A proline sits at the heart of this binding site, where a loop rich in aspartates runs into a helix. It belongs to the target, a polymerase/histidinol phosphatase N-terminal domain-containing protein from Bacillota, which a 74-residue minibinder meets with two helices. None of these binders was made or assayed, so every structure and outcome is a prediction.

Target sequence: MKYLIDTHTHTIASGHAYNTIDEMTRKAAQIGLPAIAFTEHTPKMPGSCGKLYFSNFKVLPREKFGVRRLFGCEANIMDYDGTLDMPDTLLEKMDIVIASFHIPCICPGTKEQNTQALVQVLENPLVDIIGHPDDSRYPVDFETVVRAAKQNNKFLELNNTSLKPDGPRSGARENDLCMLKLCMEHGVMITLGSDAHVEEDICNFSYAEELLKEVHFPDQLIANLDLDRFTALL

Starting binder: SERLKKKARNIKRLFAYAARRRKSAKSRFLKKMAEAEARGASEEEFEEITKNYKDYLIEIAQDLKEDIMVVLLD

Modelled complex:
Amino acid sequence: MKYLIDTHTHTIASGHAYNTIDEMTRKAAQIGLPAIAFTEHTPKMPGSCGKLYFSNFKVLPREKFGVRRLFGCEANIMDYDGTLDMPDTLLEKMDIVIASFHIPCICPGTKEQNTQALVQVLENPLVDIIGHPDDSRYPVDFETVVRAAKQNNKFLELNNTSLKPDGPRSGARENDLCMLKLCMEHGVMITLGSDAHVEEDICNFSYAEELLKEVHFPDQLIANLDLDRFTALL
Amino acid sequence: SERLKKKARNIKRLFAYAARRRKSAKSRFLKKMAEAEARGASEEEFEEITKNYKDYLIEIAQDLKEDIMVVLLD
Repeated sequence: MKYLIDTHTHTIASGHAYNTIDEMTRKAAQIGLPAIAFTEHTPKMPGSCGKLYFSNFKVLPREKFGVRRLFGCEANIMDYDGTLDMPDTLLEKMDIVIASFHIPCICPGTKEQNTQALVQVLENPLVDIIGHPDDSRYPVDFETVVRAAKQNNKFLELNNTSLKPDGPRSGARENDLCMLKLCMEHGVMITLGSDAHVEEDICNFSYAEELLKEVHFPDQLIANLDLDRFTALL
Repeated sequence: SERLKKKARNIKRLFAYAARRRKSAKSRFLKKMAEAEARGASEEEFEEITKNYKDYLIEIAQDLKEDIMVVLLD
């Protein structure tokens, strides 16, 4: 398998995903995936697990069935000042922190408001990745976002679920192409995330790969291809 | 002890986090009220904006209580 990690997955703990941690880990082993990140929705997402879930990751083996596991979150952006629905005291315990816009958690703003929110989040030392910044309901200035990601040494996500034909985020293809071209220009690394909600979707990057091929995106800027480098930057 | 000192520092950080949320919520509330006034909004709309603000302040307080409990259980 070309990719060494899937950086964005959900389990039954997120409320609208359908596999346990063990089932997801076992599937990763079956497909030869060396590492998987568990990045559950945080509490403001309806139906997702509470804060205590995130406080007790120390009991979980970091390797099982020959698969390395990262335990983190997909934190919800709550306002245009970059407030997350997770305090720093929990975020600092995470192996990996994605921060994302979700409709139930923050009303779409103007392009300027959404851009400000992402810039503030990118300046947060406890955030590693901006999740699916590709939704036309949250228009952003990608030049500003990519420059902020470079300045703060953060990853931007290329989310495969956004790109599916029936995907939840309108305009994602055009937005992600714009983002990728700017990442190439400024030297910003991306992560590939499946956003899997079932084990069959682990490491499904088929639509993301079409975009990467289209713009000739350099392998050196794909975080998933070098696991040691990726984890050193978290 | 150092464990108790770390918990005390983290509790202080939780109060600061709650304070940032309250400040941001107040700013948004005042902006929504001013925009509603400029539109000539109904009394019912002003009451809804105020209720949503008060509900969010209660939520921040409950989140702070839960966050402190998580630190104490650590």

Target residues are always identified as such; all others are the binder's. Each trial is built on, and compared with, the best design so far.

## Trial 1: Two amides

What happens when N10Q and R13N place new amides on the first helix?

Result: The pair is predicted to impair binding severely. Asn10 lay against target Thr89, and Arg13 formed a salt bridge with target Glu92. The variant cannot be placed reliably. Losing the charge pair is a plausible cause, though neither substitution is isolated.

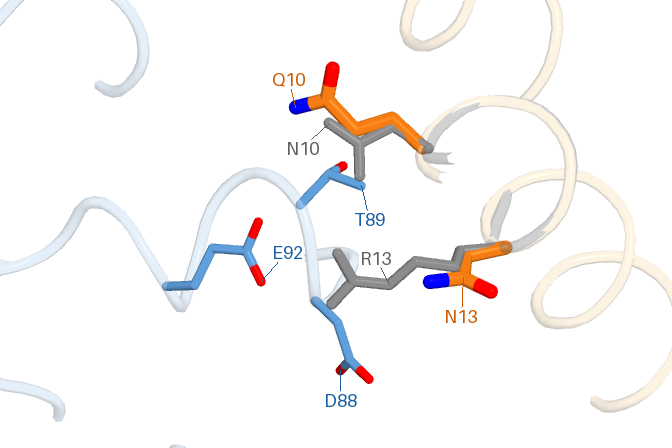
R13N and N10Q overlaid on the earlier pose near target Asp88, Thr89 and Glu92, with old side chains gray, new ones orange and target residues blue. In every panel, a dashed line is a polar contact in that particular model; only those that persist from model to model count as bonds in the text.

## Trial 2: Positions 13 and 59

How does R13Q fare alongside E59D?

Result: The modelled interaction gets much weaker, leaving no dependable pose. Glutamine lacks the charge that paired Arg13 with target Glu92. Aspartate keeps the charge of Glu59 but may be too short to reach its partner, target Lys44.

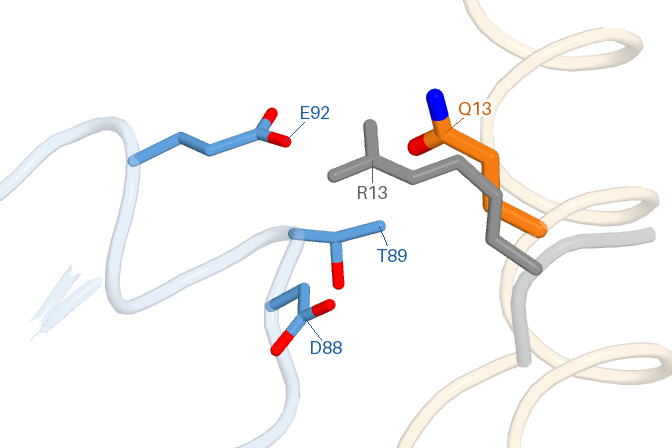
R13Q beside target Asp88, Thr89 and Glu92.

## Trial 3: Positions 20 and 73

What do R20K and L73Y do together?

Result: Predicted binding stays about the same, and neither is kept. Tyr73 rests on target Leu52, which leucine only grazed, but Lys20 loses arginine's faint contact with target Asp88. Ser24 also loses its hydrogen bond to target Asp79, so gains and losses may cancel.

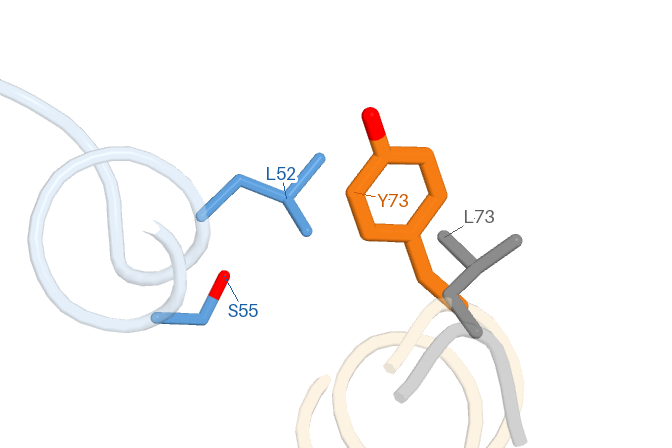
L73Y with target Leu52 and Ser55.

## Trial 4: Histidine and serine

What follows from combining R13H with D74S?

Result: This variant is predicted to bind far worse, and its placement is uncertain. Arg13 paired with target Glu92, and Asp74 with target Lys58 and Lys93. A mostly neutral histidine and an uncharged serine probably cannot replace those salt bridges.

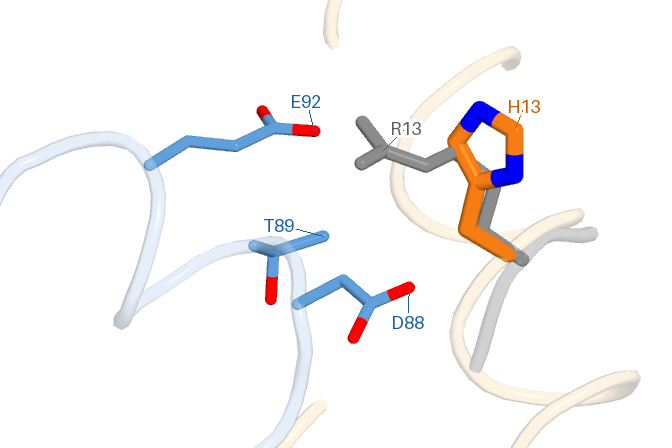
R13H near target Asp88, Thr89 and Glu92.

## Trial 5: Aspartate and alanine

How does the first helix take N10D and S24A?

Result: They are predicted to diminish binding, and no reliable pose emerges. Alanine lacks the hydroxyl through which Ser24 bonded to target Asp79 and Asp81, while Asp10 brings a charge where asparagine met target Thr89. Either could be responsible.

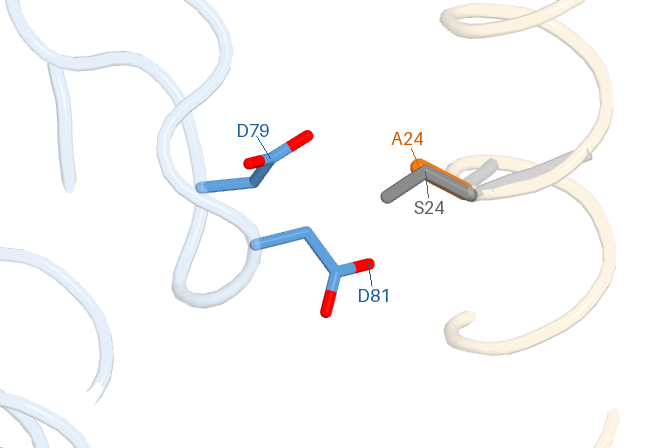
S24A superimposed on the earlier pose, with target Asp79 and Asp81.

## Trial 6: Positions 10 and 70

What if N10S shortens one side chain while V70I lengthens another?

Result: The combination is predicted to improve binding and becomes the best design so far. Val70 only skimmed target Leu52, Ser55 and Leu90, whereas Ile70 settles against target Lys51 and Leu52. Ser10 retains little of asparagine's contact with target Thr89. Isoleucine's extra nonpolar surface seems the likelier benefit, but this trial cannot separate the two.

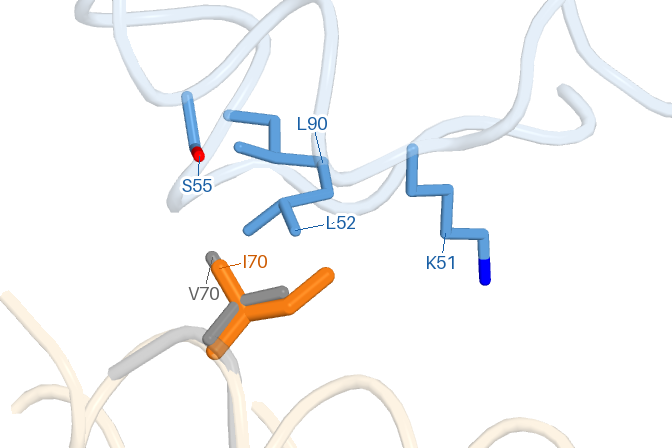
V70I among target Lys51, Leu52, Ser55 and Leu90.

## Trial 7: A hydroxyl and a charge

Where do Y17F and I70E take the design?

Result: The modelled interaction becomes far weaker, with no trustworthy pose. Phenylalanine cannot make the hydrogen bond from Tyr17 to the backbone of target Leu84. Glutamate puts a charge where Ile70 lay against target Lys51 and the nonpolar target Leu52. Both changes could be costly.

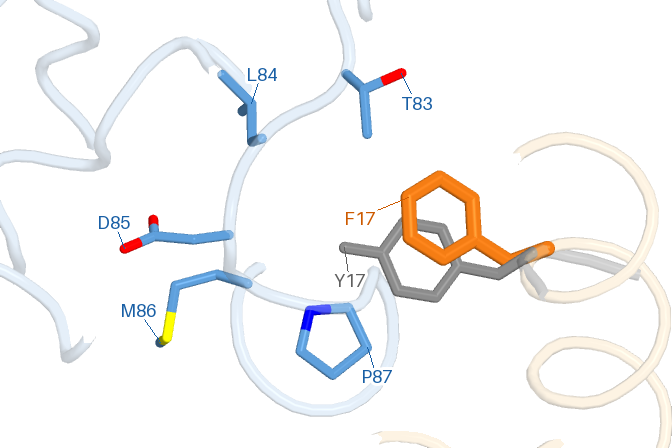
Y17F laid onto the earlier pose beside target Leu84, Met86 and Pro87.

## Trial 8: Positions 10 and 71

What is the effect of S10E with V71I?

Result: The variant is predicted to bind worse. Both new side chains press against target Thr89, which their predecessors merely brushed. However, Glu10 also sits near target Glu92, and repulsion between the acids may outweigh the added packing.

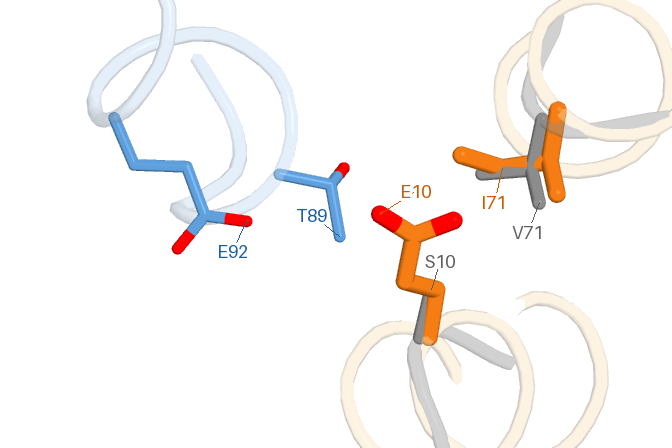
S10E and V71I with target Thr89 and Glu92.

## Trial 9: Valine and phenylalanine

How do L14V and R28F change matters?

Result: Together they are predicted to boost binding, and both carry forward. Val14 keeps leucine's contact with target Thr89 but gives up target Pro87. Position 28 trades a glancing contact with target Asp79 for one with target Tyr80, and Arg13 now also leans on target Thr89. These shifts do not clearly explain the gain.

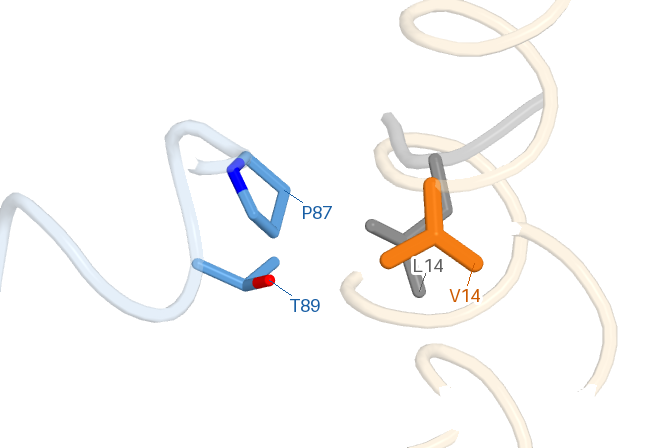
L14V next to target Pro87 and Thr89.

## Trial 10: A longer acid

Does the extra methylene of D63E make a difference?

Result: Predicted binding is essentially unchanged, so Asp63 stays. Glu63 forms a salt bridge with target Lys51, which aspartate scarcely reached. That lysine already has a partner in Asp67, so another may add little.

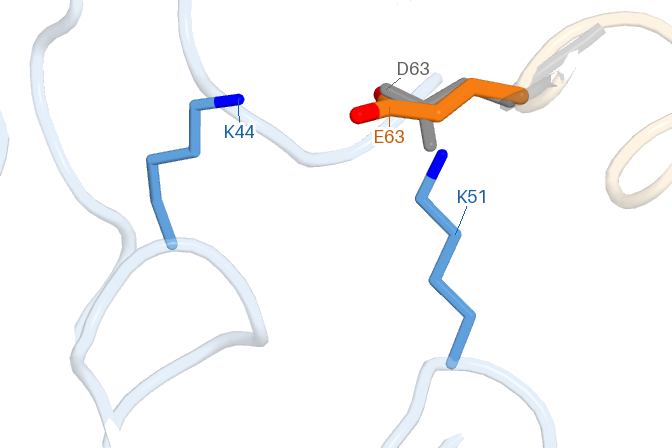
D63E with target Lys44 and Lys51.

## Trial 11: Position 21

What comes of exchanging a charge for a hydrocarbon with R21L?

Result: The modelled interaction holds about level, and Arg21 remains. Leucine removes a positive charge near target Lys51 but loosens the contact with target Thr83. Arg20 gains hydrogen bonds to target Thr83 and the backbone of target Asp81, while Ser24 loses its bond to that aspartate. The effects appear to offset one another.

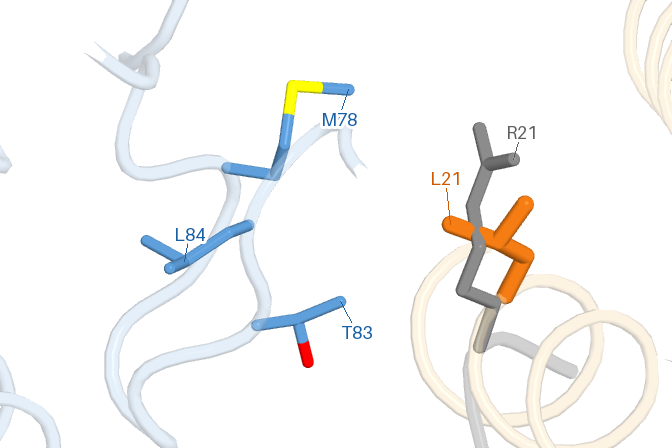
R21L near target Met78, Thr83 and Leu84.

## Trial 12: A different ring

How does the binder respond to Y17H?

Result: This one substitution is predicted to diminish binding sharply. Tyr17 lay across target Met86 and Pro87 and hydrogen-bonded to the backbone of target Leu84 and Met86. His17 keeps only the proline contact, probably because it is too short to reach those backbone groups.

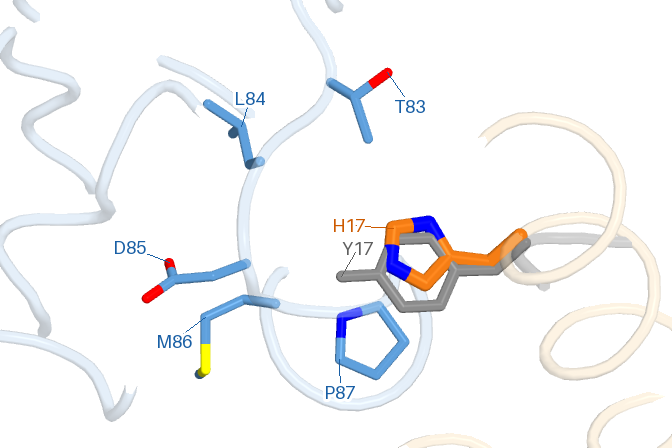
Y17H beside target Leu84, Met86 and Pro87.

## Trial 13: The second helix

What happens with E59K and D67L?

Result: The design is predicted to bind much worse and has no convincing placement. Glu59 paired with target Lys44, while Asp67 paired with target Lys51 and touched target Pro87. Neither replacement can make those salt bridges, and Lys59 may add repulsion, though each one's share is unknown.

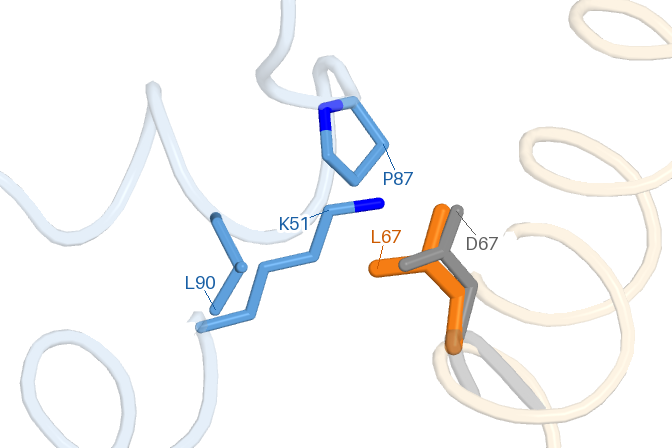
D67L overlaid on the earlier pose, with target Lys51, Pro87 and Leu90.

## Trial 14: Two serines

What if S10L and S24H enlarge two small side chains?

Result: The modelled interaction gets weaker. Leu10 meets target Thr89 more fully than serine did, and His24 keeps the hydrogen bond to target Asp81 while packing against target Asp79 and Asp81. The contacts alone do not account for the decline.

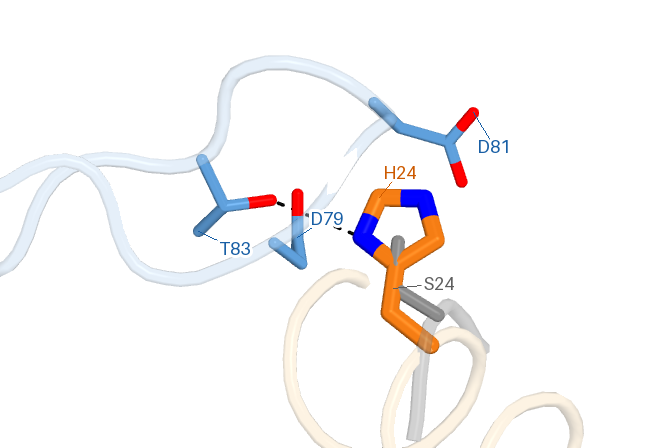
S24H with target Asp79, Asp81 and Thr83.

## Trial 15: Moving a charge

How does the design fare when R13N and S24K move a positive charge along the helix?

Result: The change is predicted to impair binding greatly, and the binder shifts position. Asn13 touches target Arg68, where arginine had held target Thr89 and Glu92. Lys24 pairs with target Asp128, replacing serine's bond to target Asp81. These new contacts probably reflect the loss of the original anchors.

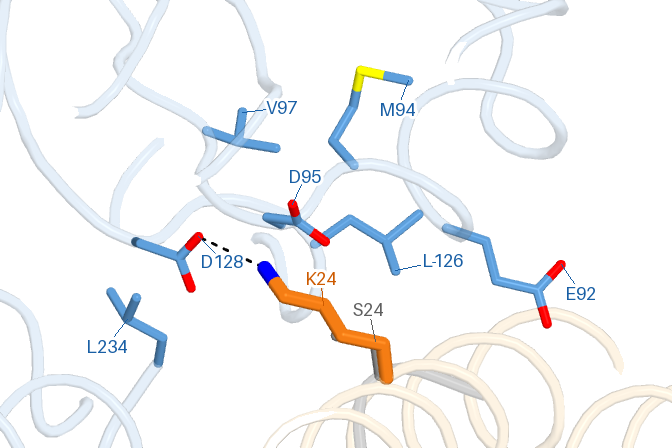
S24K with the old binder laid onto the new pose, showing target Glu92, Asp95 and Asp128.

## Trial 16: Positions 26 and 56

What do K26F and Y56K bring?

Result: The variant is predicted to bind worse. Position 26 has no lasting target contact either way. Tyr56 lightly touched target Met78, whereas Lys56 approaches target Lys44, so repulsion is a reasonable, if unproven, explanation.

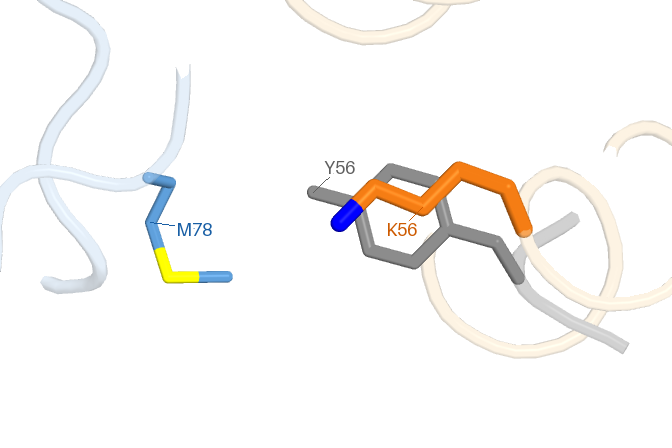
Y56K near target Met78.

## Trial 17: Position 10

What does S10N do on its own?

Result: It is predicted to improve binding and is kept. Asn10 restores the packing against target Thr89 that serine had largely given up. This suggests that the gain in trial 6 came from V70I.

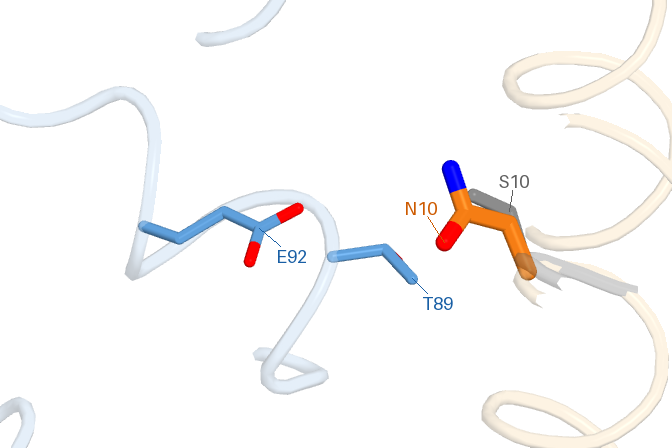
S10N beside target Thr89 and Glu92.

## What the target wants

The best design overall comes from trial 17. It differs from the start by L14V, R28F and V70I and is predicted to bind far better.

Its sequence: SERLKKKARNIKRVFAYAARRRKSAKSFFLKKMAEAEARGASEEEFEEITKNYKDYLIEIAQDLKEDIMIVLLD

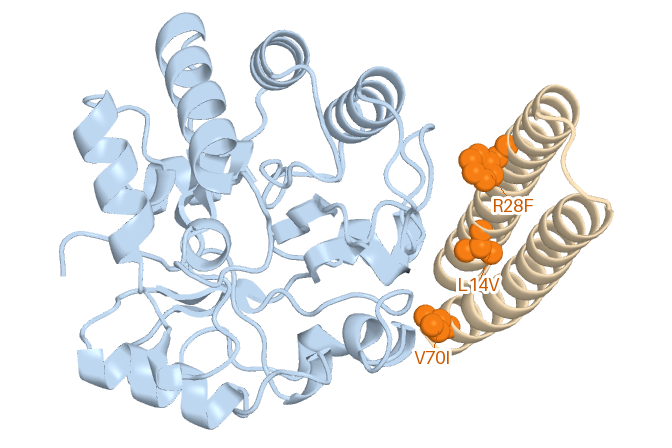
The whole final complex, with the target pale blue, the binder pale orange and the side chains that differ from the start as orange spheres.

On the first helix, the predictions favor tyrosine at position 17, with its ring against target Pro87 and its hydroxyl reaching the loop backbone. They also favor arginine at 13 opposite target Glu92, although it was only ever replaced alongside another residue. Asparagine at 10 suits target Thr89, and a small hydrogen-bonding serine at 24 suits target Asp79 and Asp81. Val14 and Phe28 are supported only as a pair.

Along the second helix and its tail, the models favor acids at 59, 67 and 74, facing target Lys44, Lys51 and Lys93, with a nonpolar isoleucine at 70 against target Leu52. They argue against shortening Tyr17, removing those charge pairs, or adding like charges near target Glu92 or Lys44. An extra contact, even a salt bridge, does not by itself ensure stronger predicted binding.